# Shaping a minibinder for a DUF934 domain-containing protein

A surface that mixes greasy and charged side chains poses a double problem: a binder must cover the nonpolar groups without burying a charge that has no partner. The site studied here, on a DUF934 domain-containing protein from Rhodocyclales, was such a surface, formed from both helices and loops.

Target sequence: MAPLIDQHGLVRSDPWRCIGSAEELDEACKADNQHLILSVSLWQAYGQRLRERDHSVGVWLGPEDEPEQLAPVLASLPIIAVQFTTFTDGRGYSLGRILRERMGYAGEMRAVGDILRDQIYLLHKCGFSSFALRADQSPEEAVAALKDFSWSPLVGRQTGN

Starting binder sequence: MYEKIKKEFKEVKKKNKGNIAKQLREMKKIAKKYGIKKLAKLINTILEFYEAGIFSEDFVEDLVNILIEDGPSDFKV

All structures were computer models, and all effects on binding were predicted from them rather than measured. The binder had 77 residues, so every residue below with a higher number belongs to the target. A script chose the replacements and made them on the template, the best design up to that point.

## Trial 1

The binder received leucine in place of Phe49, a helix 3 residue that lay against the target's Phe87 and Thr88. The predicted interaction was preserved, and the template stayed. Leu49 only grazed Thr88, but the binder's Phe55 now packed there, perhaps compensating.

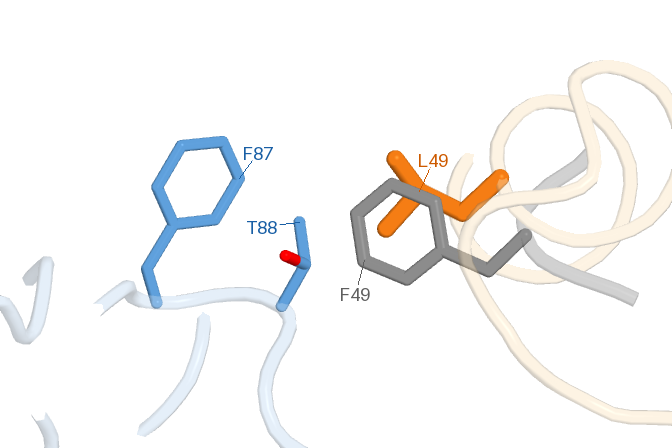
Leucine in place of Phe49 near Phe87 and Thr88, with the old side chain gray, the new one orange and target residues blue. These views use one predicted model apiece and draw its polar contacts as dashes; the discussion ignores those that don't recur across predictions.

## Trial 2

Leucine went in place of Phe59, which reached from helix 4 to the target's Tyr93, Arg97 and Cys126. The variant gained predicted strength and became the template. Leu59 kept only Tyr93 of those partners, and Phe49 left Phe87. Lost contacts hardly explained a gain, though the smaller side chain may have fitted more easily.

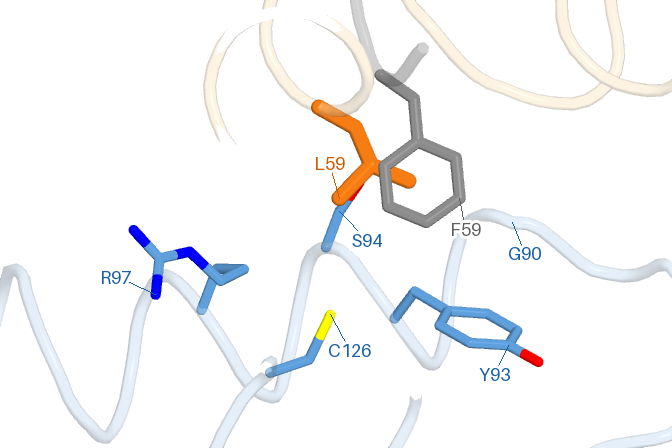
Leucine in place of Phe59, with the target's Tyr93, Arg97 and Cys126.

## Trial 3

This trial put phenylalanine in place of Ile46, which touched the target's Leu122 from helix 3, and alanine in place of Phe75, a loop residue against Tyr121 and Phe149. The computed outcome was a large loss, with no reliable bound arrangement. Crowding at 46 or lost aromatic packing at 75 could have been responsible.

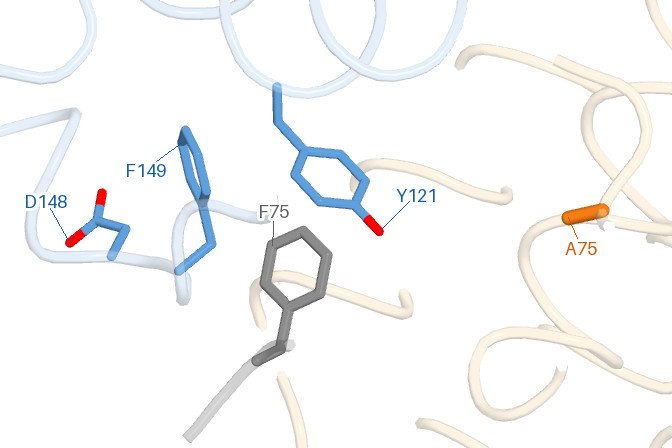
Alanine in place of Phe75, laid onto the earlier pose beside the target's Tyr121, Asp148 and Phe149.

## Trial 4

Isoleucine went in place of Leu67, a helix 4 residue that just brushed the target's Tyr121. Predicted binding was about the same, and the template stayed. Ile67 made no lasting target contact, suggesting that the original touch mattered little.

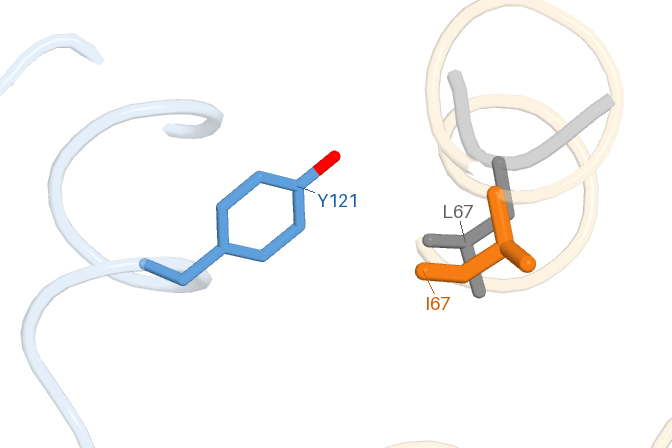
Isoleucine in place of Leu67 near the target's Tyr121.

## Trial 5

The variant had leucine in place of Asp74 and serine in place of Lys76. In helix 4, Asp74 packed against and hydrogen-bonded to the target's Tyr121, formed a salt bridge with Lys125 and made a backbone hydrogen bond with Ser150; Lys76, in the following loop, grazed Asp148 and Ser150. The design became a far weaker binder in prediction and could not be docked with confidence. Leucine cannot replace a carboxylate's polar bonds, making it the likelier culprit, although it was not tested alone.

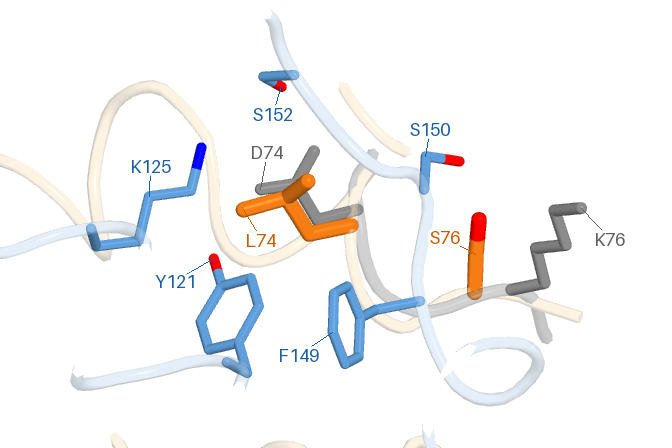
Leucine in place of Asp74 and serine in place of Lys76, laid onto the earlier pose with the target's Tyr121, Lys125 and Ser150.

## Trial 6

Asparagine went in place of Leu67, at the edge of the target's Tyr121, and glycine in place of Asp74, the partner of Tyr121, Lys125 and Ser150. The modelled interaction was severely undermined, leaving no dependable pose. Removal of the carboxylate was again a plausible cause, though both replacements could also have destabilized helix 4.

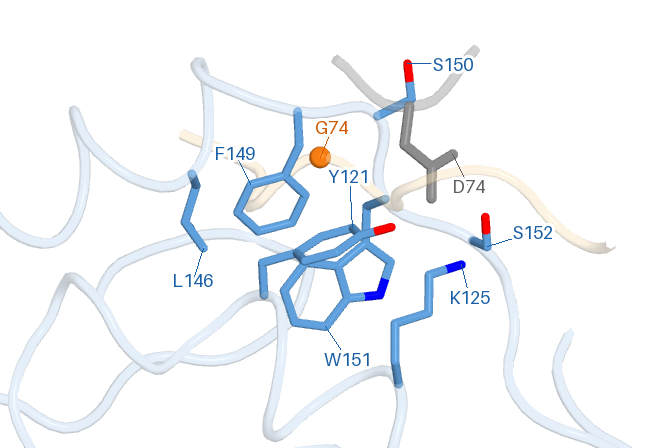
Glycine in place of Asp74, laid onto the earlier pose with the target's Tyr121, Lys125 and Ser150.

## Trial 7

Helix 4 received phenylalanine in place of Leu59, which touched the target's Tyr93, and isoleucine in place of Leu63, which touched Leu122. The variant lost predicted strength against the template. Phe59 regained Arg97 and Cys126, and Ile63 retained Leu122, but the binder's Leu42 and Ile46 lost their packing on Leu122. The result agreed with trial 2, although isoleucine may have contributed.

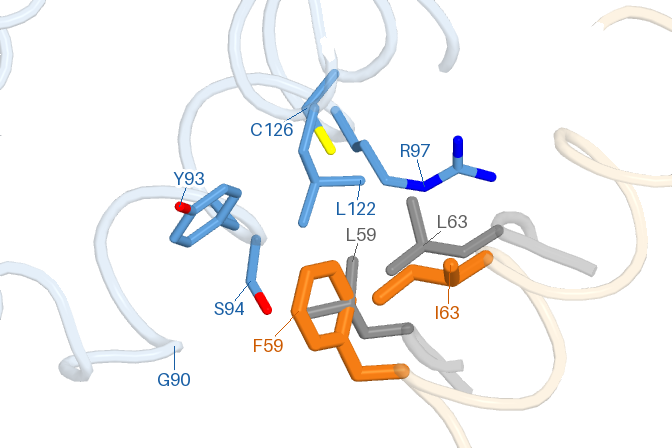
Phenylalanine in place of Leu59 and isoleucine in place of Leu63, with the target's Tyr93, Arg97, Leu122 and Cys126.

## Trial 8

The replacements were glutamate in place of Phe49, asparagine in place of Leu63 and phenylalanine in place of Ser73. The old residues respectively packed on the target's Thr88, packed on Leu122 and, from helix 4, skimmed Ser150. The predicted outcome was a heavy loss, and no trustworthy complex emerged. Polar groups at formerly greasy contacts were probably costly, but the effects could not be separated.

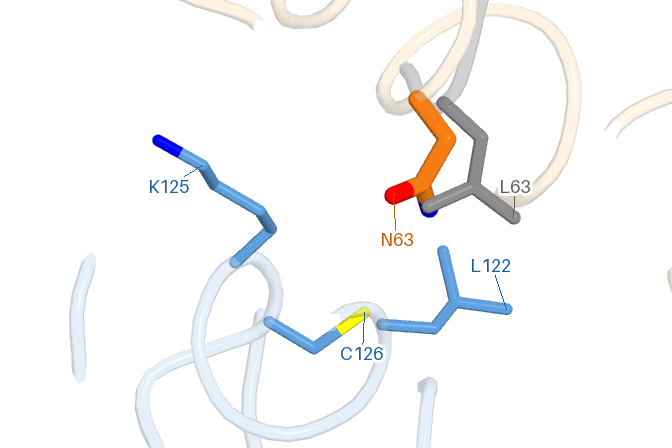
Asparagine in place of Leu63, laid onto the earlier pose with the target's Leu122, Lys125 and Cys126.

## Trial 9

Two loops changed, with tyrosine in place of Phe55, which rested on the target's Gly90 and Tyr93, and proline in place of Lys76, which grazed Asp148 and Ser150. Predicted binding was stronger, and both entered the template. Tyr55 kept the same partners, while Pro76 only brushed Asp148. The contacts did not explain the gain; proline may have stiffened the binder's tail.

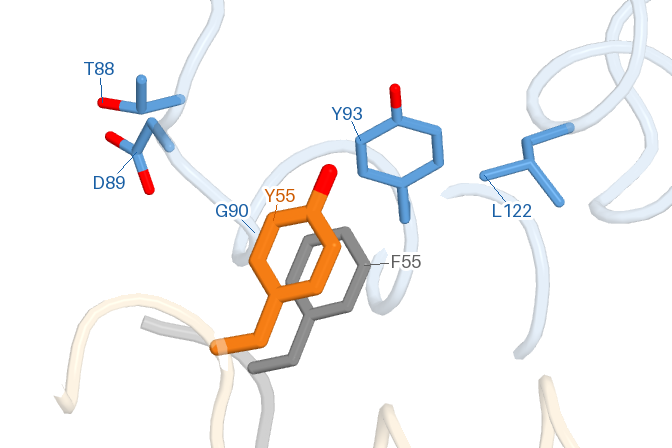
Tyrosine in place of Phe55, with the target's Thr88, Gly90 and Tyr93.

## Trial 10

Alanine went in place of Ile54, a loop residue against the target's Thr88. The design became a tighter binder in the model and was adopted. Ala54 still touched Thr88 and added a backbone hydrogen bond to Gly90, while Phe49 recovered Phe87. Trimming the side chain apparently let the backbones approach.

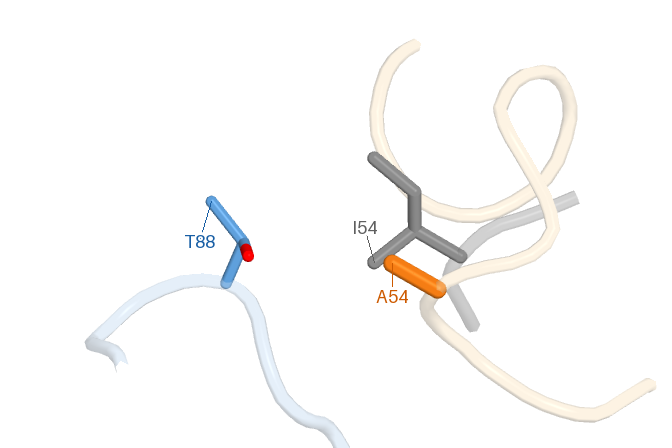
Alanine in place of Ile54 beside the target's Thr88.

## Trial 11

Helix 4 received leucine in place of Ile66 and serine in place of Asp70. Both old residues packed on the target's Lys125, and Asp70 also formed a salt bridge with it. The predicted interaction was badly undermined. Leu66 touched Arg97 and Lys125, and Ser70 hydrogen-bonded to Lys125, but Asp74 lost its Ser150 bond and kept only a backbone bond to Tyr121. Losing the charge pair may have loosened this network, though leucine could share the blame.

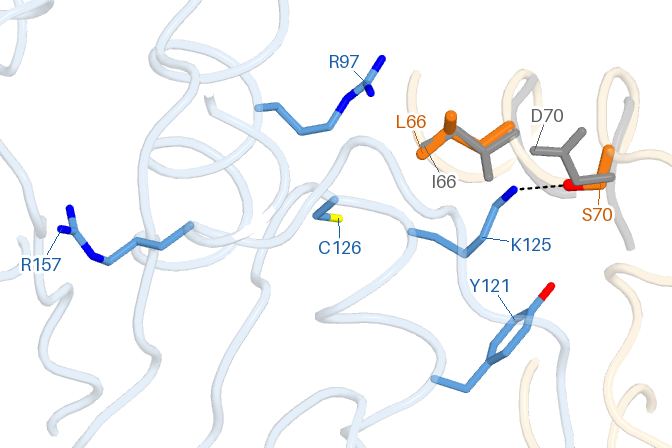
Leucine in place of Ile66 and serine in place of Asp70, with the target's Arg97, Tyr121 and Lys125.

## Trial 12

Glutamine went in place of Ile66, which lay against the target's Lys125. The variant lost much of the template's predicted strength. Gln66 still packed on Lys125, so the contacts alone gave no explanation. Lysine has a hydrocarbon stem, which isoleucine probably covered better than a polar amide could.

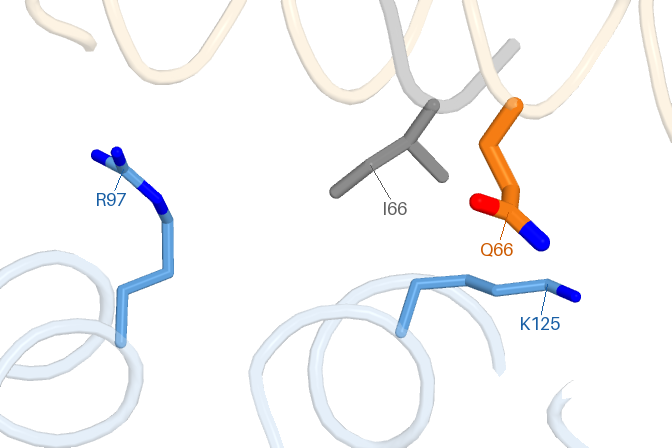
Glutamine in place of Ile66, with the target's Arg97 and Lys125.

## Trial 13

The binder took lysine in place of Ile46, serine in place of Asp62 and methionine in place of Leu63. Ile46 and Leu63 packed on the target's Leu122, while Asp62, in helix 4, formed a salt bridge with Arg97. The computed outcome was a large loss. Lys46 hydrogen-bonded to Tyr93 and Ser62 to Arg97, and Met63 touched Tyr93 and Leu122, but Ala54 lost Gly90 and Tyr55 lost Tyr93. A charge against nonpolar Leu122 was one plausible cause.

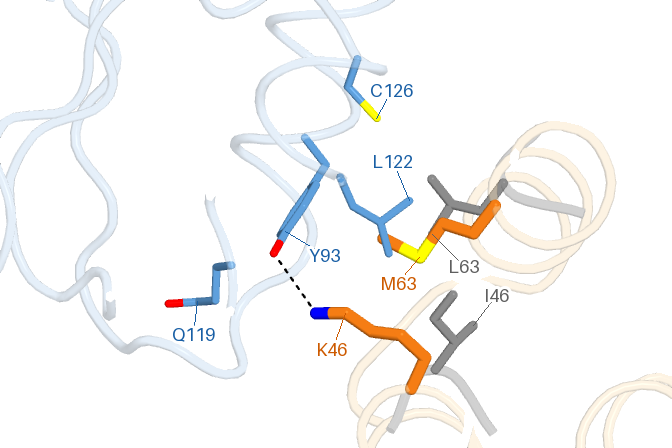
Methionine in place of Leu63 and lysine in place of Ile46, with the target's Tyr93 and Leu122.

## Trial 14

Glutamine went in place of Ala54, which met the target's Thr88 and Gly90, and aspartate in place of Leu59, which packed on Gly90 and Tyr93. Predicted binding was far weaker. Gln54 bonded to Thr88 but lost the backbone link to Gly90, while Asp59 bonded to Ser94 and left Tyr93. The new hydrogen bonds seemingly could not pay for those losses or for burying a charge.

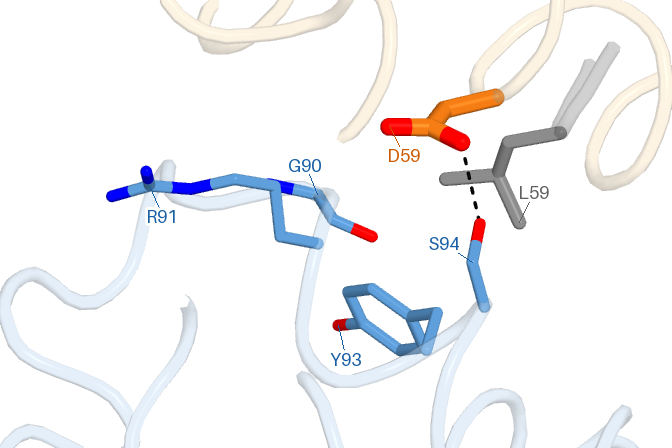
Aspartate in place of Leu59, with the target's Gly90, Tyr93 and Ser94.

## Trial 15

Tryptophan went in place of Phe49, which packed on the target's Phe87 and Thr88. The design became a weaker binder in prediction. Trp49 touched Phe87 and Gln119, Tyr55 moved onto Thr88, and Ala54 lost its bond to Gly90. The double ring may have been too bulky here.

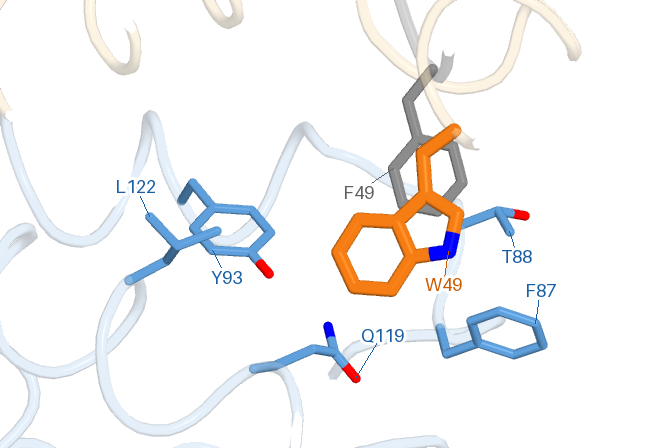
Tryptophan in place of Phe49, with the target's Phe87, Thr88 and Gln119.

## Trial 16

This trial combined tyrosine in place of Phe49, leucine in place of Asp62 and phenylalanine in place of Leu63. The old residues respectively met the target's Phe87 and Thr88, paired with Arg97, and packed on Leu122. The predicted interaction was strengthened, and all three entered the template.

Tyr49 kept Phe87, Leu62 packed on Arg97 without a salt bridge, and Phe63 spanned Tyr93 and Leu122. Ile66 also reached Leu122, and Tyr55 left Gly90 to touch Thr88 and hydrogen-bond to Gln119. Broader nonpolar packing may have outweighed the loss of the charge pair and of Ala54's contacts, but no single replacement could be credited.

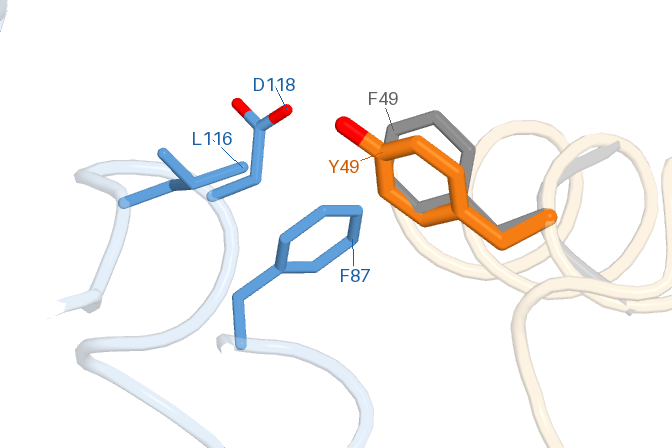
Tyrosine in place of Phe49, with the old binder laid onto the new pose near the target's Phe87, Leu116 and Asp118.

## Trial 17

Leucine went in place of Ile36, in a loop, and aspartate in place of Glu57, in helix 4; neither old residue steadily touched the target. The variant kept the template's predicted strength and was not adopted. The new residues also stayed clear. Tyr55 lost its bond to Gln119, suggesting that this bond was dispensable.

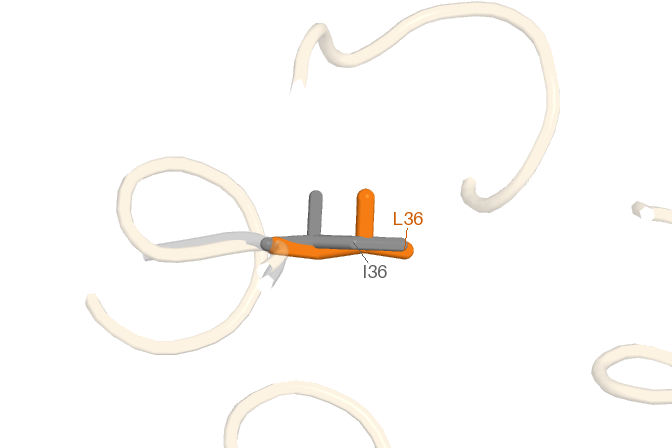
Leucine in place of Ile36, with no target residue close enough to draw.

## Trial 18

The binder received lysine in place of Glu8 in helix 1, proline in place of Ile20 in helix 2, and aspartate in place of Glu57. None of the old residues made lasting target contact. The computed outcome was a wash, and the template stayed. The new side chains also lay off the interface, which probably explained the tolerance.

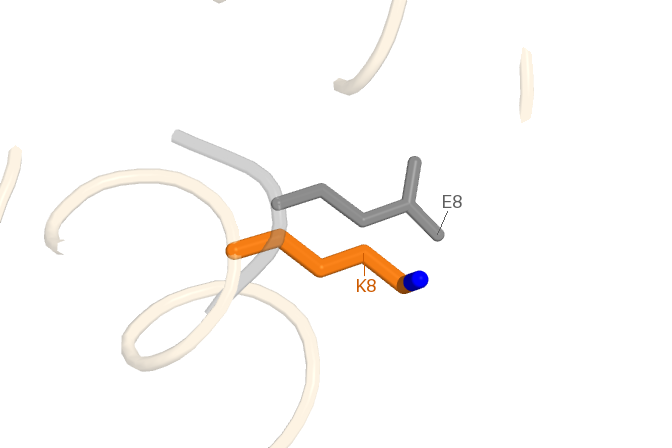
Lysine in place of Glu8, with no target residue close enough to draw.

## Trial 19

Histidine went in place of Lys38, asparagine in place of Leu62 and lysine in place of Phe75. From helix 3, Lys38 formed a salt bridge with the target's Asp148; Leu62 packed on Arg97, and Phe75 on Tyr121, Asp148 and Phe149. Predicted binding was far weaker.

The binder shifted: His38 touched Asp148 and Phe149 without a salt bridge, Asn62 only skimmed Gly90 and Tyr93, and Lys75 held no steady contact. Ile66 and Leu67 found new partners, but Ile46 left Leu122, Leu59 left Tyr93, and Asp74 lost its bond to Tyr121. Removing a charge pair and nonpolar packing together probably unseated the binder.

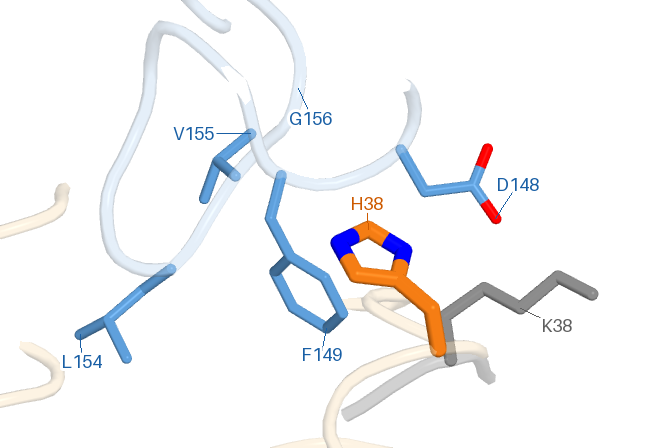
Histidine in place of Lys38, with the target's Asp148 and Phe149.

## The final design

The best design came from trial 16 and carried Tyr49, Ala54, Tyr55, Leu59, Leu62, Phe63 and Pro76. It was predicted to bind far better than the starting design, through a confidently modelled interface.

Final binder sequence: MYEKIKKEFKEVKKKNKGNIAKQLREMKKIAKKYGIKKLAKLINTILEYYEAGAYSEDLVELFVNILIEDGPSDFPV

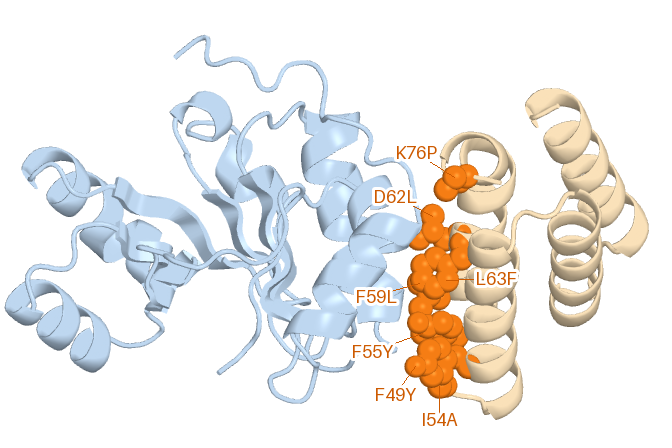
The final complex, with the target pale blue, the binder pale orange and side chains that differ from the start as orange spheres.

## What the target wanted

The predictions favored a nonpolar center, with the binder's Ile46, Leu59, Phe63 and Ile66 covering the target's Tyr93 and Leu122, and Leu62 against Arg97. Single replacements supported leucine over phenylalanine at 59 and isoleucine over glutamine at 66. Beside the target's Phe87 and Thr88, the favored design had tyrosines at 49 and 55 and a small residue at 54.

At the other end, it retained Asp70 and Asp74 facing the target's Lys125, Lys38 paired with Asp148, and Leu42 and Phe75 against Tyr121. Every variant that altered those charges or Phe75 fared far worse in prediction, though always with accompanying replacements. The models argued against tryptophan at 49, polar or charged side chains in the nonpolar center, and removal of the carboxylates facing Lys125.